# Recognition of a YceI family protein by a helical minibinder

A phenylalanine projects from a strand of the YceI family protein from Mucilaginibacter, offering an aromatic ring to an approaching partner. The site around it also includes a loop rich in aliphatic side chains and a polar stretch that leads into a helix. The binder studied here has 63 residues and meets this surface with two helices.

Target sequence: MKRIYPLLLFLFFATCTFAQVKEQTVTKSSVVFHIKNLGFTVDGTLAGFKGEVKFDPADLAASSITASVDVNTIDTDNGTRNDHLKSDNYFDVAKYPDISMKSVSFKHNSGSNYTGTFSLTIKDKTNTIAVPFTYTESVSGAEFKGNFQIQRTTYGVGGKSLVMSNDVKVDISITTTK

Starting binder sequence: SEMEIRIIIMQMTIVITMIMMKKERLRREPGLSKEKRKELEDLVEELEEYLEVLEENLRKALQ

Modelled complex:
């Protein structure tokens, strides 16, 4: 009797071993921000996306996402504005070349809708944000589409301004393969 | 396009008018506090920087 119990306990532990959340390879990315200058909309892009994407709708607790973009790639379709934004009064890209996000937790809302809690780091400041996103699977991979709003002054990206709005809206789209 | 050029010129006109109004306040109101005077000067500088951005937009639109 006792010689069978060690074998059954071993088989039980072996059957409780689950596959870890598989990393998805990012094949396309888009990071777009929107800000107002004297009430007029300015759109900009950030590129040089790097990410580690481990997301499984069936195991949110084991899922994690980290991502970064290269602020030197900032493009607002205006070279003078790009130079201003890279300067030490704004992004200070000589000192802080990257913006990064790291997931803290995920929540399923309904259907393809989720909310991720992320730590967002811009320059030397880190704050927690809630990011609503959709996650849609396909035969070959997946698509993440999220959006959020921040206050640029919270991160020391410029000071009080009559030209540039404090609110910045961000749209992120990521395509992956599994 | 011609519509894009008209919008840029309108924006520049608004900014130039704001600059002129702020500069006139600085000249006409000698009783402004040091803090208020500094605030208006910083605002003029910001508006002048934005005018440079609009000038680039106009140059590109005229190409």
């Amino acid at each position: 009797m006792k010689r069978i119990y060690p074998l059954l306990l071993f088989l039980f532990f072996a059957t409780c071993t689950f596959a870890q959340v598989k990393e998805q390879t990012v094949t396309k990315s888009s990071v777009v921000f929107h800000i107002k200058n004297l009430g007029f909309t300015v759109d900009g892009t950030l590129a040089g996306f790097k990410g580690e994407v481990k997301f499984d709708p069936a195991d949110l607790a084991a899922s994690s996402i980290t991502a970064s973009v290269d602020v030197n790639t900032i493009d607002t379709d205006n070279g003078t504005r790009n130079d201003h934004l890279k300067s030490d009064n704004y992004f200070d890209v000589a000192k802080y070349p990257d913006i990064s996000m790291k997931s803290v937790s995920f929540k399923h809302n309904s259907g393809s809708n989720y909310t991720g809690t992320f730590s967002l780091t811009i320059k030397d400041k880190t704050n927690t944000i809630a990011v609503p996103f959709t996650y849609t699977e396909s035969v070959s991979g997946a698509e993440f589409k999220g959006n959020f709003q921040i206050q640029r002054t919270t991160y020391g990206v410029g000071g009080k301004s009559l030209v540039m709005s404090n609110d910045v809206k961000v749209d992120i789209s990521i395509t992956t393969t599994k | 396009s011609e519509m894009e050029i008209r919008i840029i010129i309108m924006q520049m006109t608004i900014v130039i008018t704001m600059i002129m109004m702020k500069k006139e306040r600085l000249r006409r109101e000698p009783g402004l506090s040091k803090e208020k005077r500094k605030e208006l000067e910083d605002l003029v500088e910001e508006l002048e920087e934005y005018l440079e951005v609009l000038e680039e937009n106009l140059r590109k639109a005229l190409q």

All structures and effects on binding described here come from computation, and none has been measured.

The binder's first helix rests on target Phe40 and Leu38. Its second helix runs from the target loop containing Ser161, Leu162 and Val163, past Asn37, to the polar stretch between Asp77 and His84. Each mutant is built from the working design, meaning the best design so far, and is compared with it. Changes, written in the form E46L, always refer to the binder.

## The Ser161 loop and the residues facing it

The first mutant combines E46L and E52D, both in the second helix. Binder Glu46 hydrogen-bonds to target Ser161 and to the backbone of Leu162, while lying against Ser161 and Val163. Binder Glu52 only grazes target Thr80 and His84. The mutant is predicted to bind far worse, and the calculation finds no reliable placement for it. Leucine could supply nonpolar contact but cannot accept hydrogen bonds, which is a plausible cause, although the shorter side chain at position 52 may contribute.

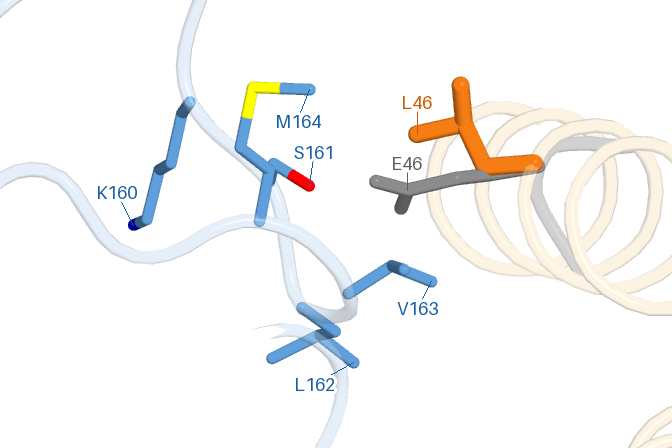
E46L, laid onto the earlier design's pose beside target Ser161, Leu162 and Val163, with the old side chain gray, the new one orange and the target's residues blue. Throughout, dashed lines are the polar contacts of just the one model drawn; the discussion ignores those that don't recur across predictions.

The next mutant carries L43F, E46R and K60D. Binder Leu43 packs against target Leu162, and Glu46 holds the same loop. Further along the helix, Lys60 forms a salt bridge with target Asp77 and a hydrogen bond to its backbone. Computed binding goes down sharply, leaving the arrangement of the complex uncertain. Arginine replaces a hydrogen-bond acceptor with a donor, and aspartate at position 60 would set one negative charge near another. Either could be costly, and neither can be separated from the effect of the phenylalanine.

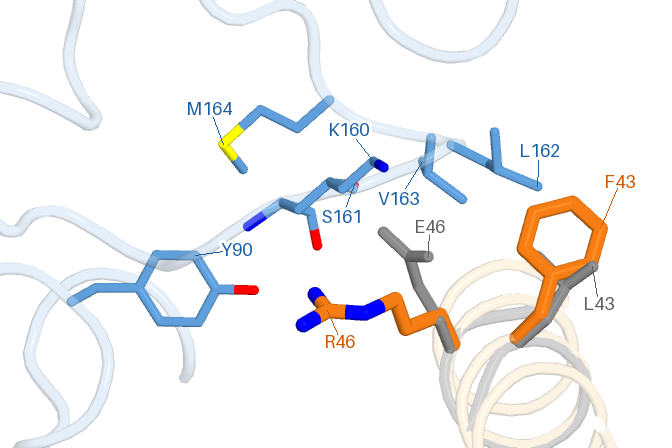
E46R and L43F, overlaid on the earlier design's pose near target Lys160, Ser161, Leu162 and Val163.

E46A is then paired with E52D, again altering the binder glutamate bonded to the loop and the one that brushes target Thr80 and His84. This pair is strongly disfavored by the calculation, and no dependable pose emerges. Alanine is too small to crowd anything, so lost interactions are a likelier explanation than a clash. The accompanying E52D still prevents a clean assignment.

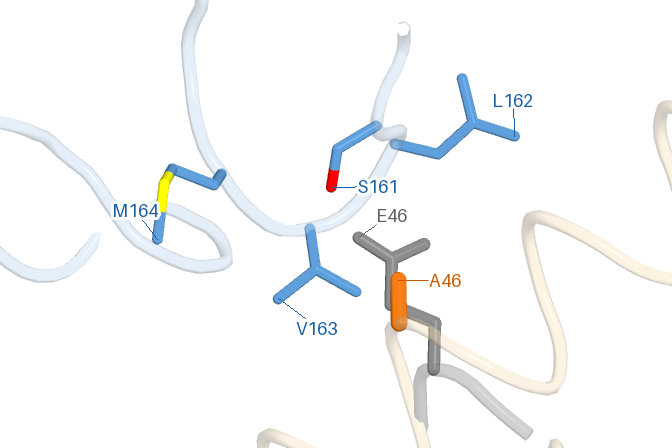
E46A beside target Ser161, Leu162, Val163 and Met164.

Another mutant joins E46A with M18F and V53A. In the first helix, binder Met18 touches target Leu38. Binder Val53 sits against target Asn78, Thr80 and Arg81, with a backbone hydrogen bond to Asn78. The result is far inferior by the score, and its binding mode is unresolved. Glu52 is intact here, so suspicion grows around the loss of Glu46, though the other changes also disturb packing positions.

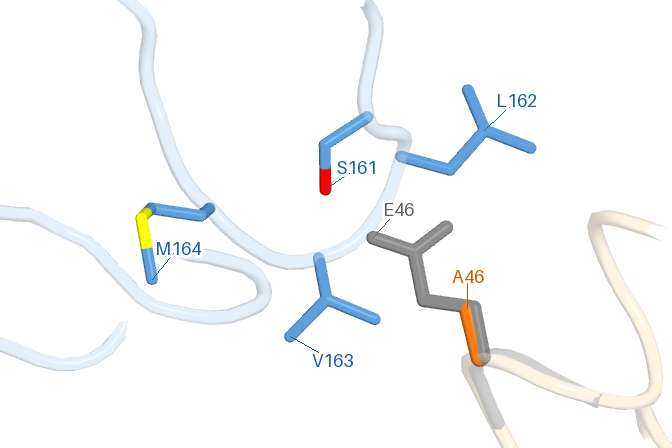
E46A, superimposed on the earlier design's pose, with target Ser161 through Met164.

## The central surface around Leu38, Val163 and Asn78

L47M alters a binder leucine that has only glancing contact with target Val163. Computed binding is essentially unchanged, and the starting sequence remains the working design. Methionine touches Val163 just as lightly. A position at the margin of the interface apparently accepts either of these similarly sized nonpolar side chains.

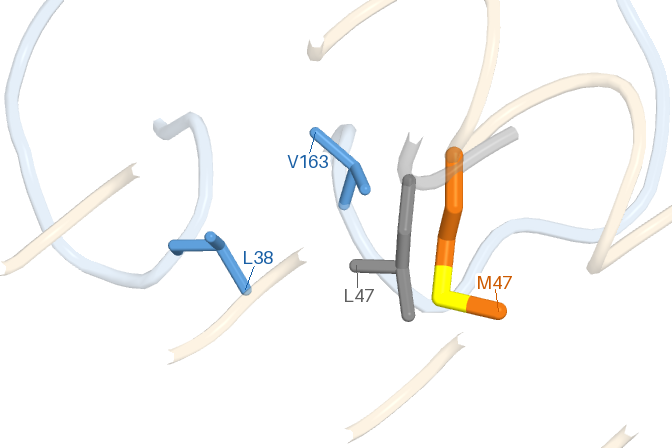
L47M near target Leu38 and Val163.

M10S, Y50M and E52D are tested together. Binder Met10 lies on target Phe40, Tyr50 packs among target Asn37, Leu38 and Val163, and Glu52 sits at the fringe by Thr80 and His84. The mutant is predicted to bind worse, and it cannot be positioned with confidence. Serine offers little surface to an aromatic ring, and a flexible methionine may be a poor substitute for the flat face of tyrosine. Packing could therefore suffer on both helices, in unknown proportions.

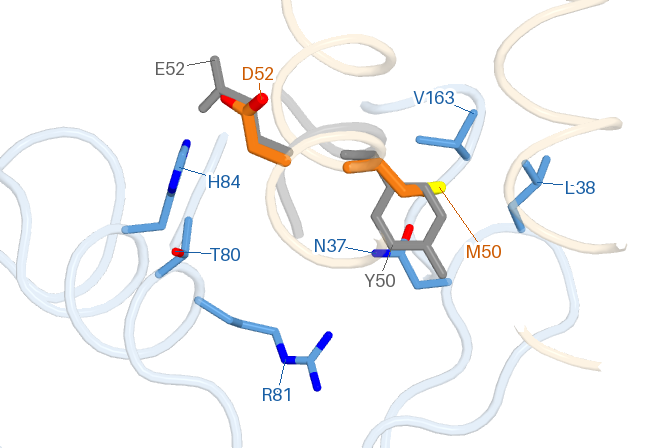
Y50M and E52D with target Asn37, Leu38, Thr80, Arg81, His84 and Val163.

Q11E is next combined with E46L. Binder Gln11 rests on target Phe40, while Glu46 supplies the hydrogen bonds to Ser161 and the Leu162 backbone. The calculation disfavors this mutant heavily and settles on no clear complex. A new charge beside Phe40 may be unwelcome, but leucine at position 46 has now fared badly with different companions, which points to the missing carboxylate.

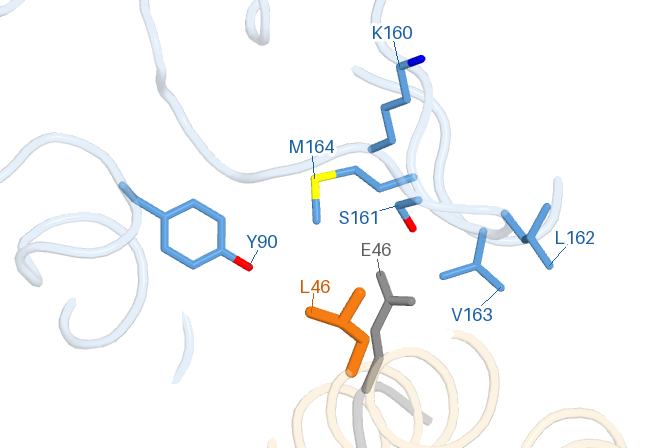
E46L beside target Tyr90 and the loop from Lys160 to Met164.

V53F, made alone, enlarges the binder valine that nestles against target Asn78, Thr80 and Arg81. Computed binding falls steeply, with no trustworthy pose. The probable reason is space. Where the helix approaches closely enough for a backbone hydrogen bond to Asn78, a phenyl ring could force the two surfaces apart.

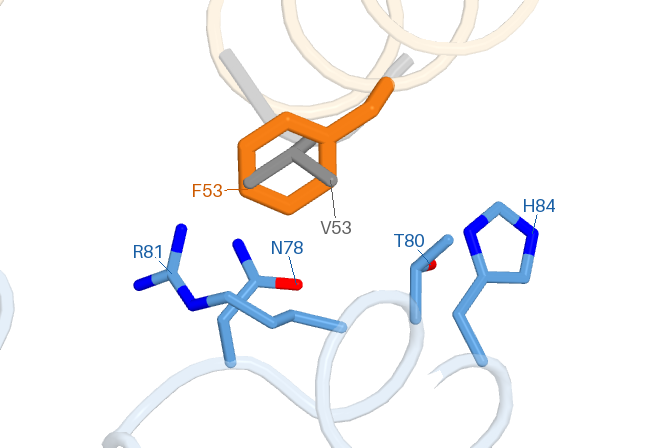
V53F among target Asn78, Thr80, Arg81 and His84.

E46W also stands alone, replacing the binder glutamate that engages target Ser161, Leu162 and Val163. It is predicted to bind much worse, and its placement is again in doubt. This mutant shows that a change at position 46 is sufficient for a large computed loss. Tryptophan adds bulk, but it also shares with leucine, arginine and alanine an inability to reproduce the carboxylate's hydrogen bonds, the simplest explanation for the whole series.

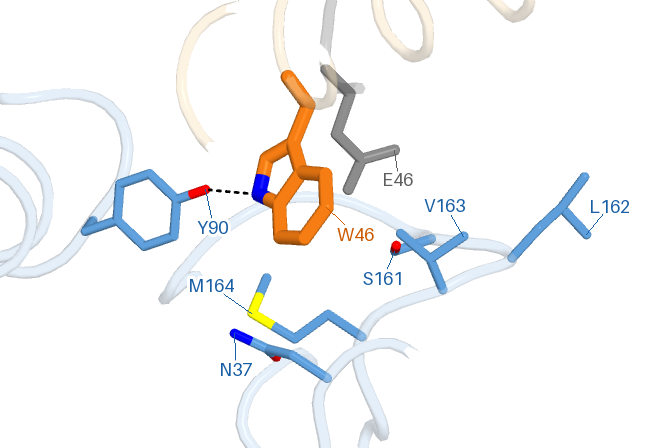
E46W with target Asn37, Tyr90, Ser161, Leu162 and Val163.

Y50F removes the hydroxyl from the binder ring that contacts target Asn37, Leu38 and Val163. By the score the mutant is about level with the working design, and it is not adopted. Phenylalanine keeps the same partners, and binder Leu47 now packs against Val163. The ring appears to do most of the work at this position, with little dependence on the hydroxyl.

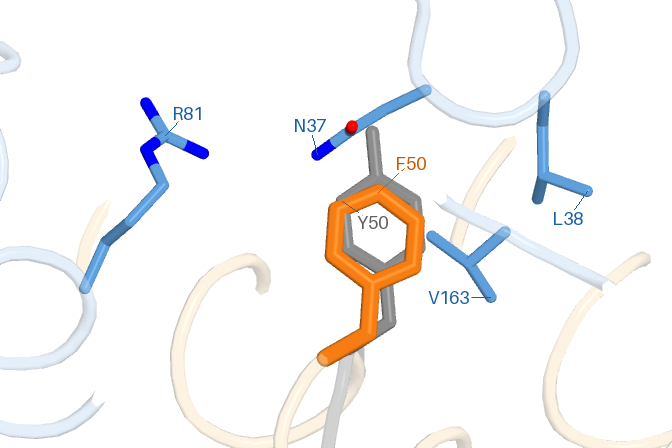
Y50F among target Asn37, Leu38, Arg81 and Val163.

## The polar stretch and the flanks of the site

N57D converts an amide to a carboxylate at the binder position that hydrogen-bonds to target Asn78. The mutant is predicted to bind better and becomes the working design. Aspartate keeps the bond to Asn78 and adds no new partner, so the contacts alone do not account for the gain. A charged acceptor may make a stronger hydrogen bond, or the charge may suit the neighborhood of target Arg81.

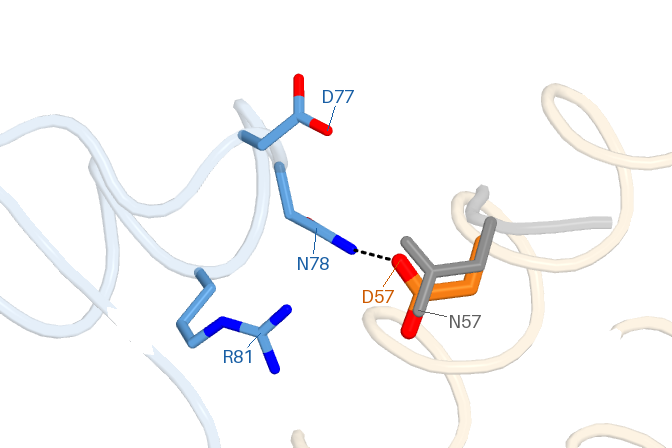
N57D near target Asp77, Asn78 and Arg81.

E49G removes the side chain with which binder Glu49 leans on target His84. Computed binding holds roughly steady, and the change is not kept. Glycine scarcely reaches the histidine, which suggests that this packing contributes little. Glycine also tends to destabilize helices, but no net penalty is apparent here.

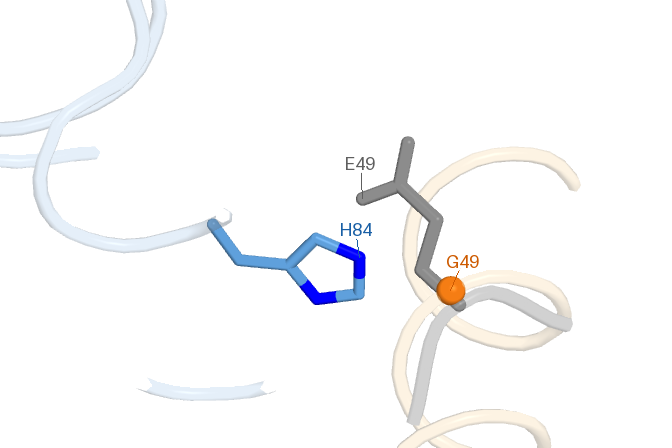
E49G opposite target His84.

M18L, E39S and E46K make up the following mutant. In the working design, binder Met18 now packs on target Leu162, Glu39 has no persistent partner, and Glu46 retains its bonds to the loop. The combination is markedly inferior by the score and yields no convincing pose. Lysine reverses the charge at position 46 and cannot accept hydrogen bonds, in keeping with the earlier pattern, although the other changes are not tested separately.

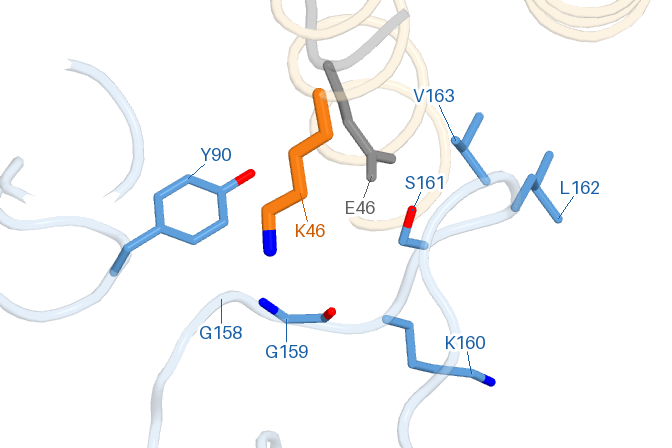
E46K beside target Tyr90 and the segment from Gly158 to Val163.

E49Q is coupled with E56L. Binder Glu49 contacts target His84, while Glu56 packs on Asn78 and hydrogen-bonds to Thr80 and to the backbone of Gly79 and Thr80. The calculation shows no real preference, so the working design stays as it is. Gln49 still meets His84, Leu56 keeps only the packing on Asn78, and binder Gln11 gains contact with target Leu38. Unlike those of Glu46, the hydrogen bonds of Glu56 seem dispensable, perhaps because water can replace them at this edge.

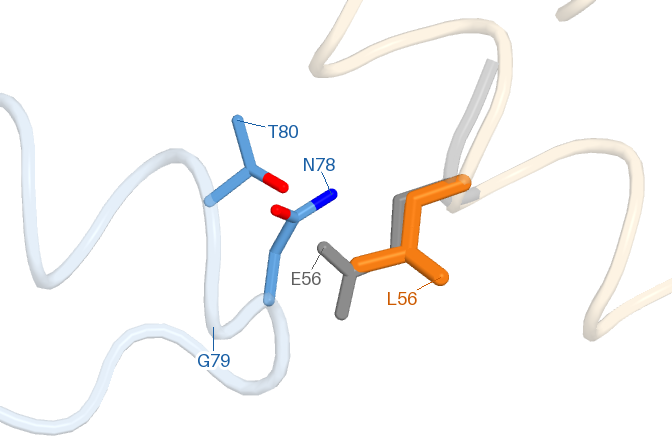
E56L beside target Asn78, Gly79 and Thr80.

## The nonpolar patches at Leu162 and Phe40

L43Y and E49N alter the binder residues that lie against target Leu162 and His84, respectively. Computed binding goes up, and both changes join N57D in the working design. Tyr43 and Asn49 keep the partners of the residues they replace. A broader aromatic face may cover Leu162 more fully, and the indifference of position 49 so far makes that reading attractive. Neither change is isolated, however, so the gain belongs to the pair.

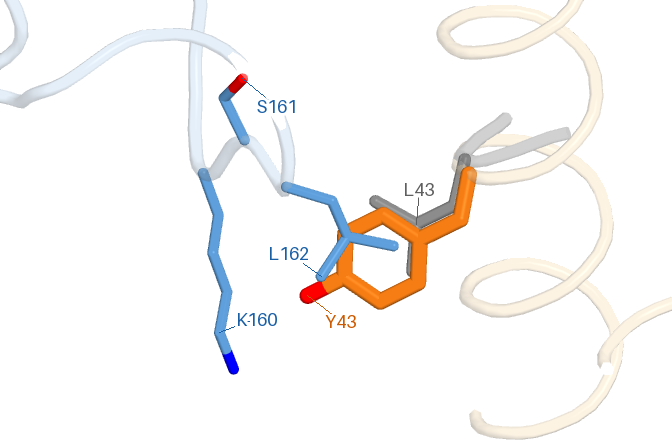
L43Y with target Lys160, Ser161 and Leu162.

M3E and Q11K both fall in the first helix, where binder Met3 makes no lasting contact and Gln11 packs on target Phe40. This mutant is disfavored by the calculation and is set aside. Glu3 remains unengaged and Lys11 still reaches Phe40, but binder Ile7 loses its contact with the ring. The new charges may shift the helix enough to loosen its cover of the phenylalanine, though either change could be responsible.

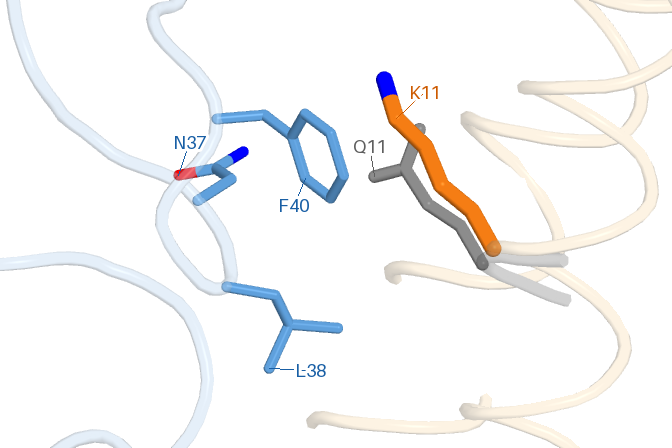
Q11K near target Asn37, Leu38 and Phe40.

K22L and K23E are combined with E56L. Binder Lys22 just skims target Leu162, Lys23 has no regular partner, and Glu56 makes its packing and hydrogen bonds along Asn78, Gly79 and Thr80. The mutant is superior by the score, and all three changes are carried forward. Leu22 remains barely in reach of Leu162, Glu23 stays free, and Leu56 packs on Asn78. Elsewhere, binder Glu39 forms a salt bridge with target Lys160, and Tyr43 extends its packing to Ser161. Removing positive charge may ease the approach to Lys160. E56L brought no gain in its earlier pairing, which hints at positions 22 and 23 without proving their role.

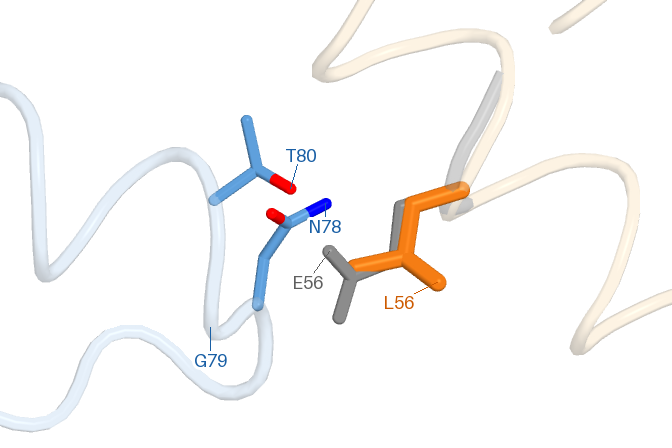
E56L against target Asn78, Gly79 and Thr80.

## The interface as a whole

The best design overall carries K22L, K23E, L43Y, E49N, E56L and N57D. It is predicted to bind far better than the starting design, with a confidently modelled interface.

Final binder sequence: SEMEIRIIIMQMTIVITMIMMLEERLRREPGLSKEKRKELEDYVEELENYLEVLELDLRKALQ

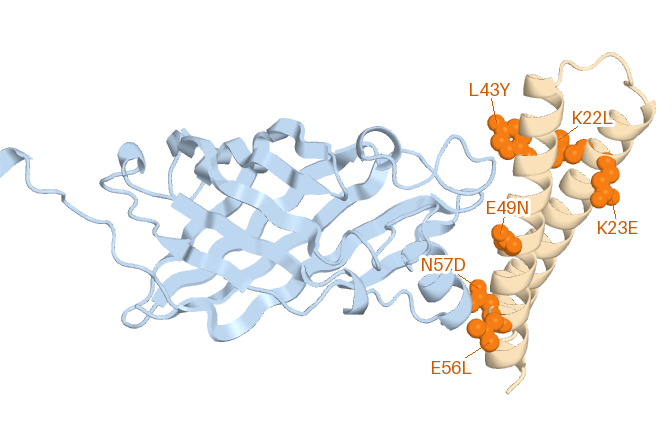
The whole final complex, with the target pale blue, the binder pale orange and the side chains that differ from the start shown as orange spheres.

The predictions favor, above all, glutamate at binder position 46, bonded to target Ser161 and the Leu162 backbone. Every mutant that replaces it does far worse in the calculation. They also favor a compact valine at position 53, against target Thr80 and Arg81, and an aromatic ring at position 50, over Asn37, Leu38 and Val163. Tyrosine and phenylalanine serve about equally there, although tyrosine hydrogen-bonds to Asn37 in the final model.

Around these positions, the favored design covers target Phe40 with Ile7, Met10 and Gln11, and target Leu162 with Met18 and Tyr43. Aspartate is preferred to asparagine at position 57, facing target Asn78. Salt bridges from binder Glu39 to target Lys160 and from binder Lys60 to target Asp77 close the two ends, though neither is tested alone. Positions 47, 49 and 56 tolerate the substitutions tried.

The clearest things to avoid are loss of the carboxylate at position 46 and bulk at position 53. On weaker evidence from combined changes, the predictions also discourage charged or undersized side chains against target Phe40 and an acidic residue opposite target Asp77.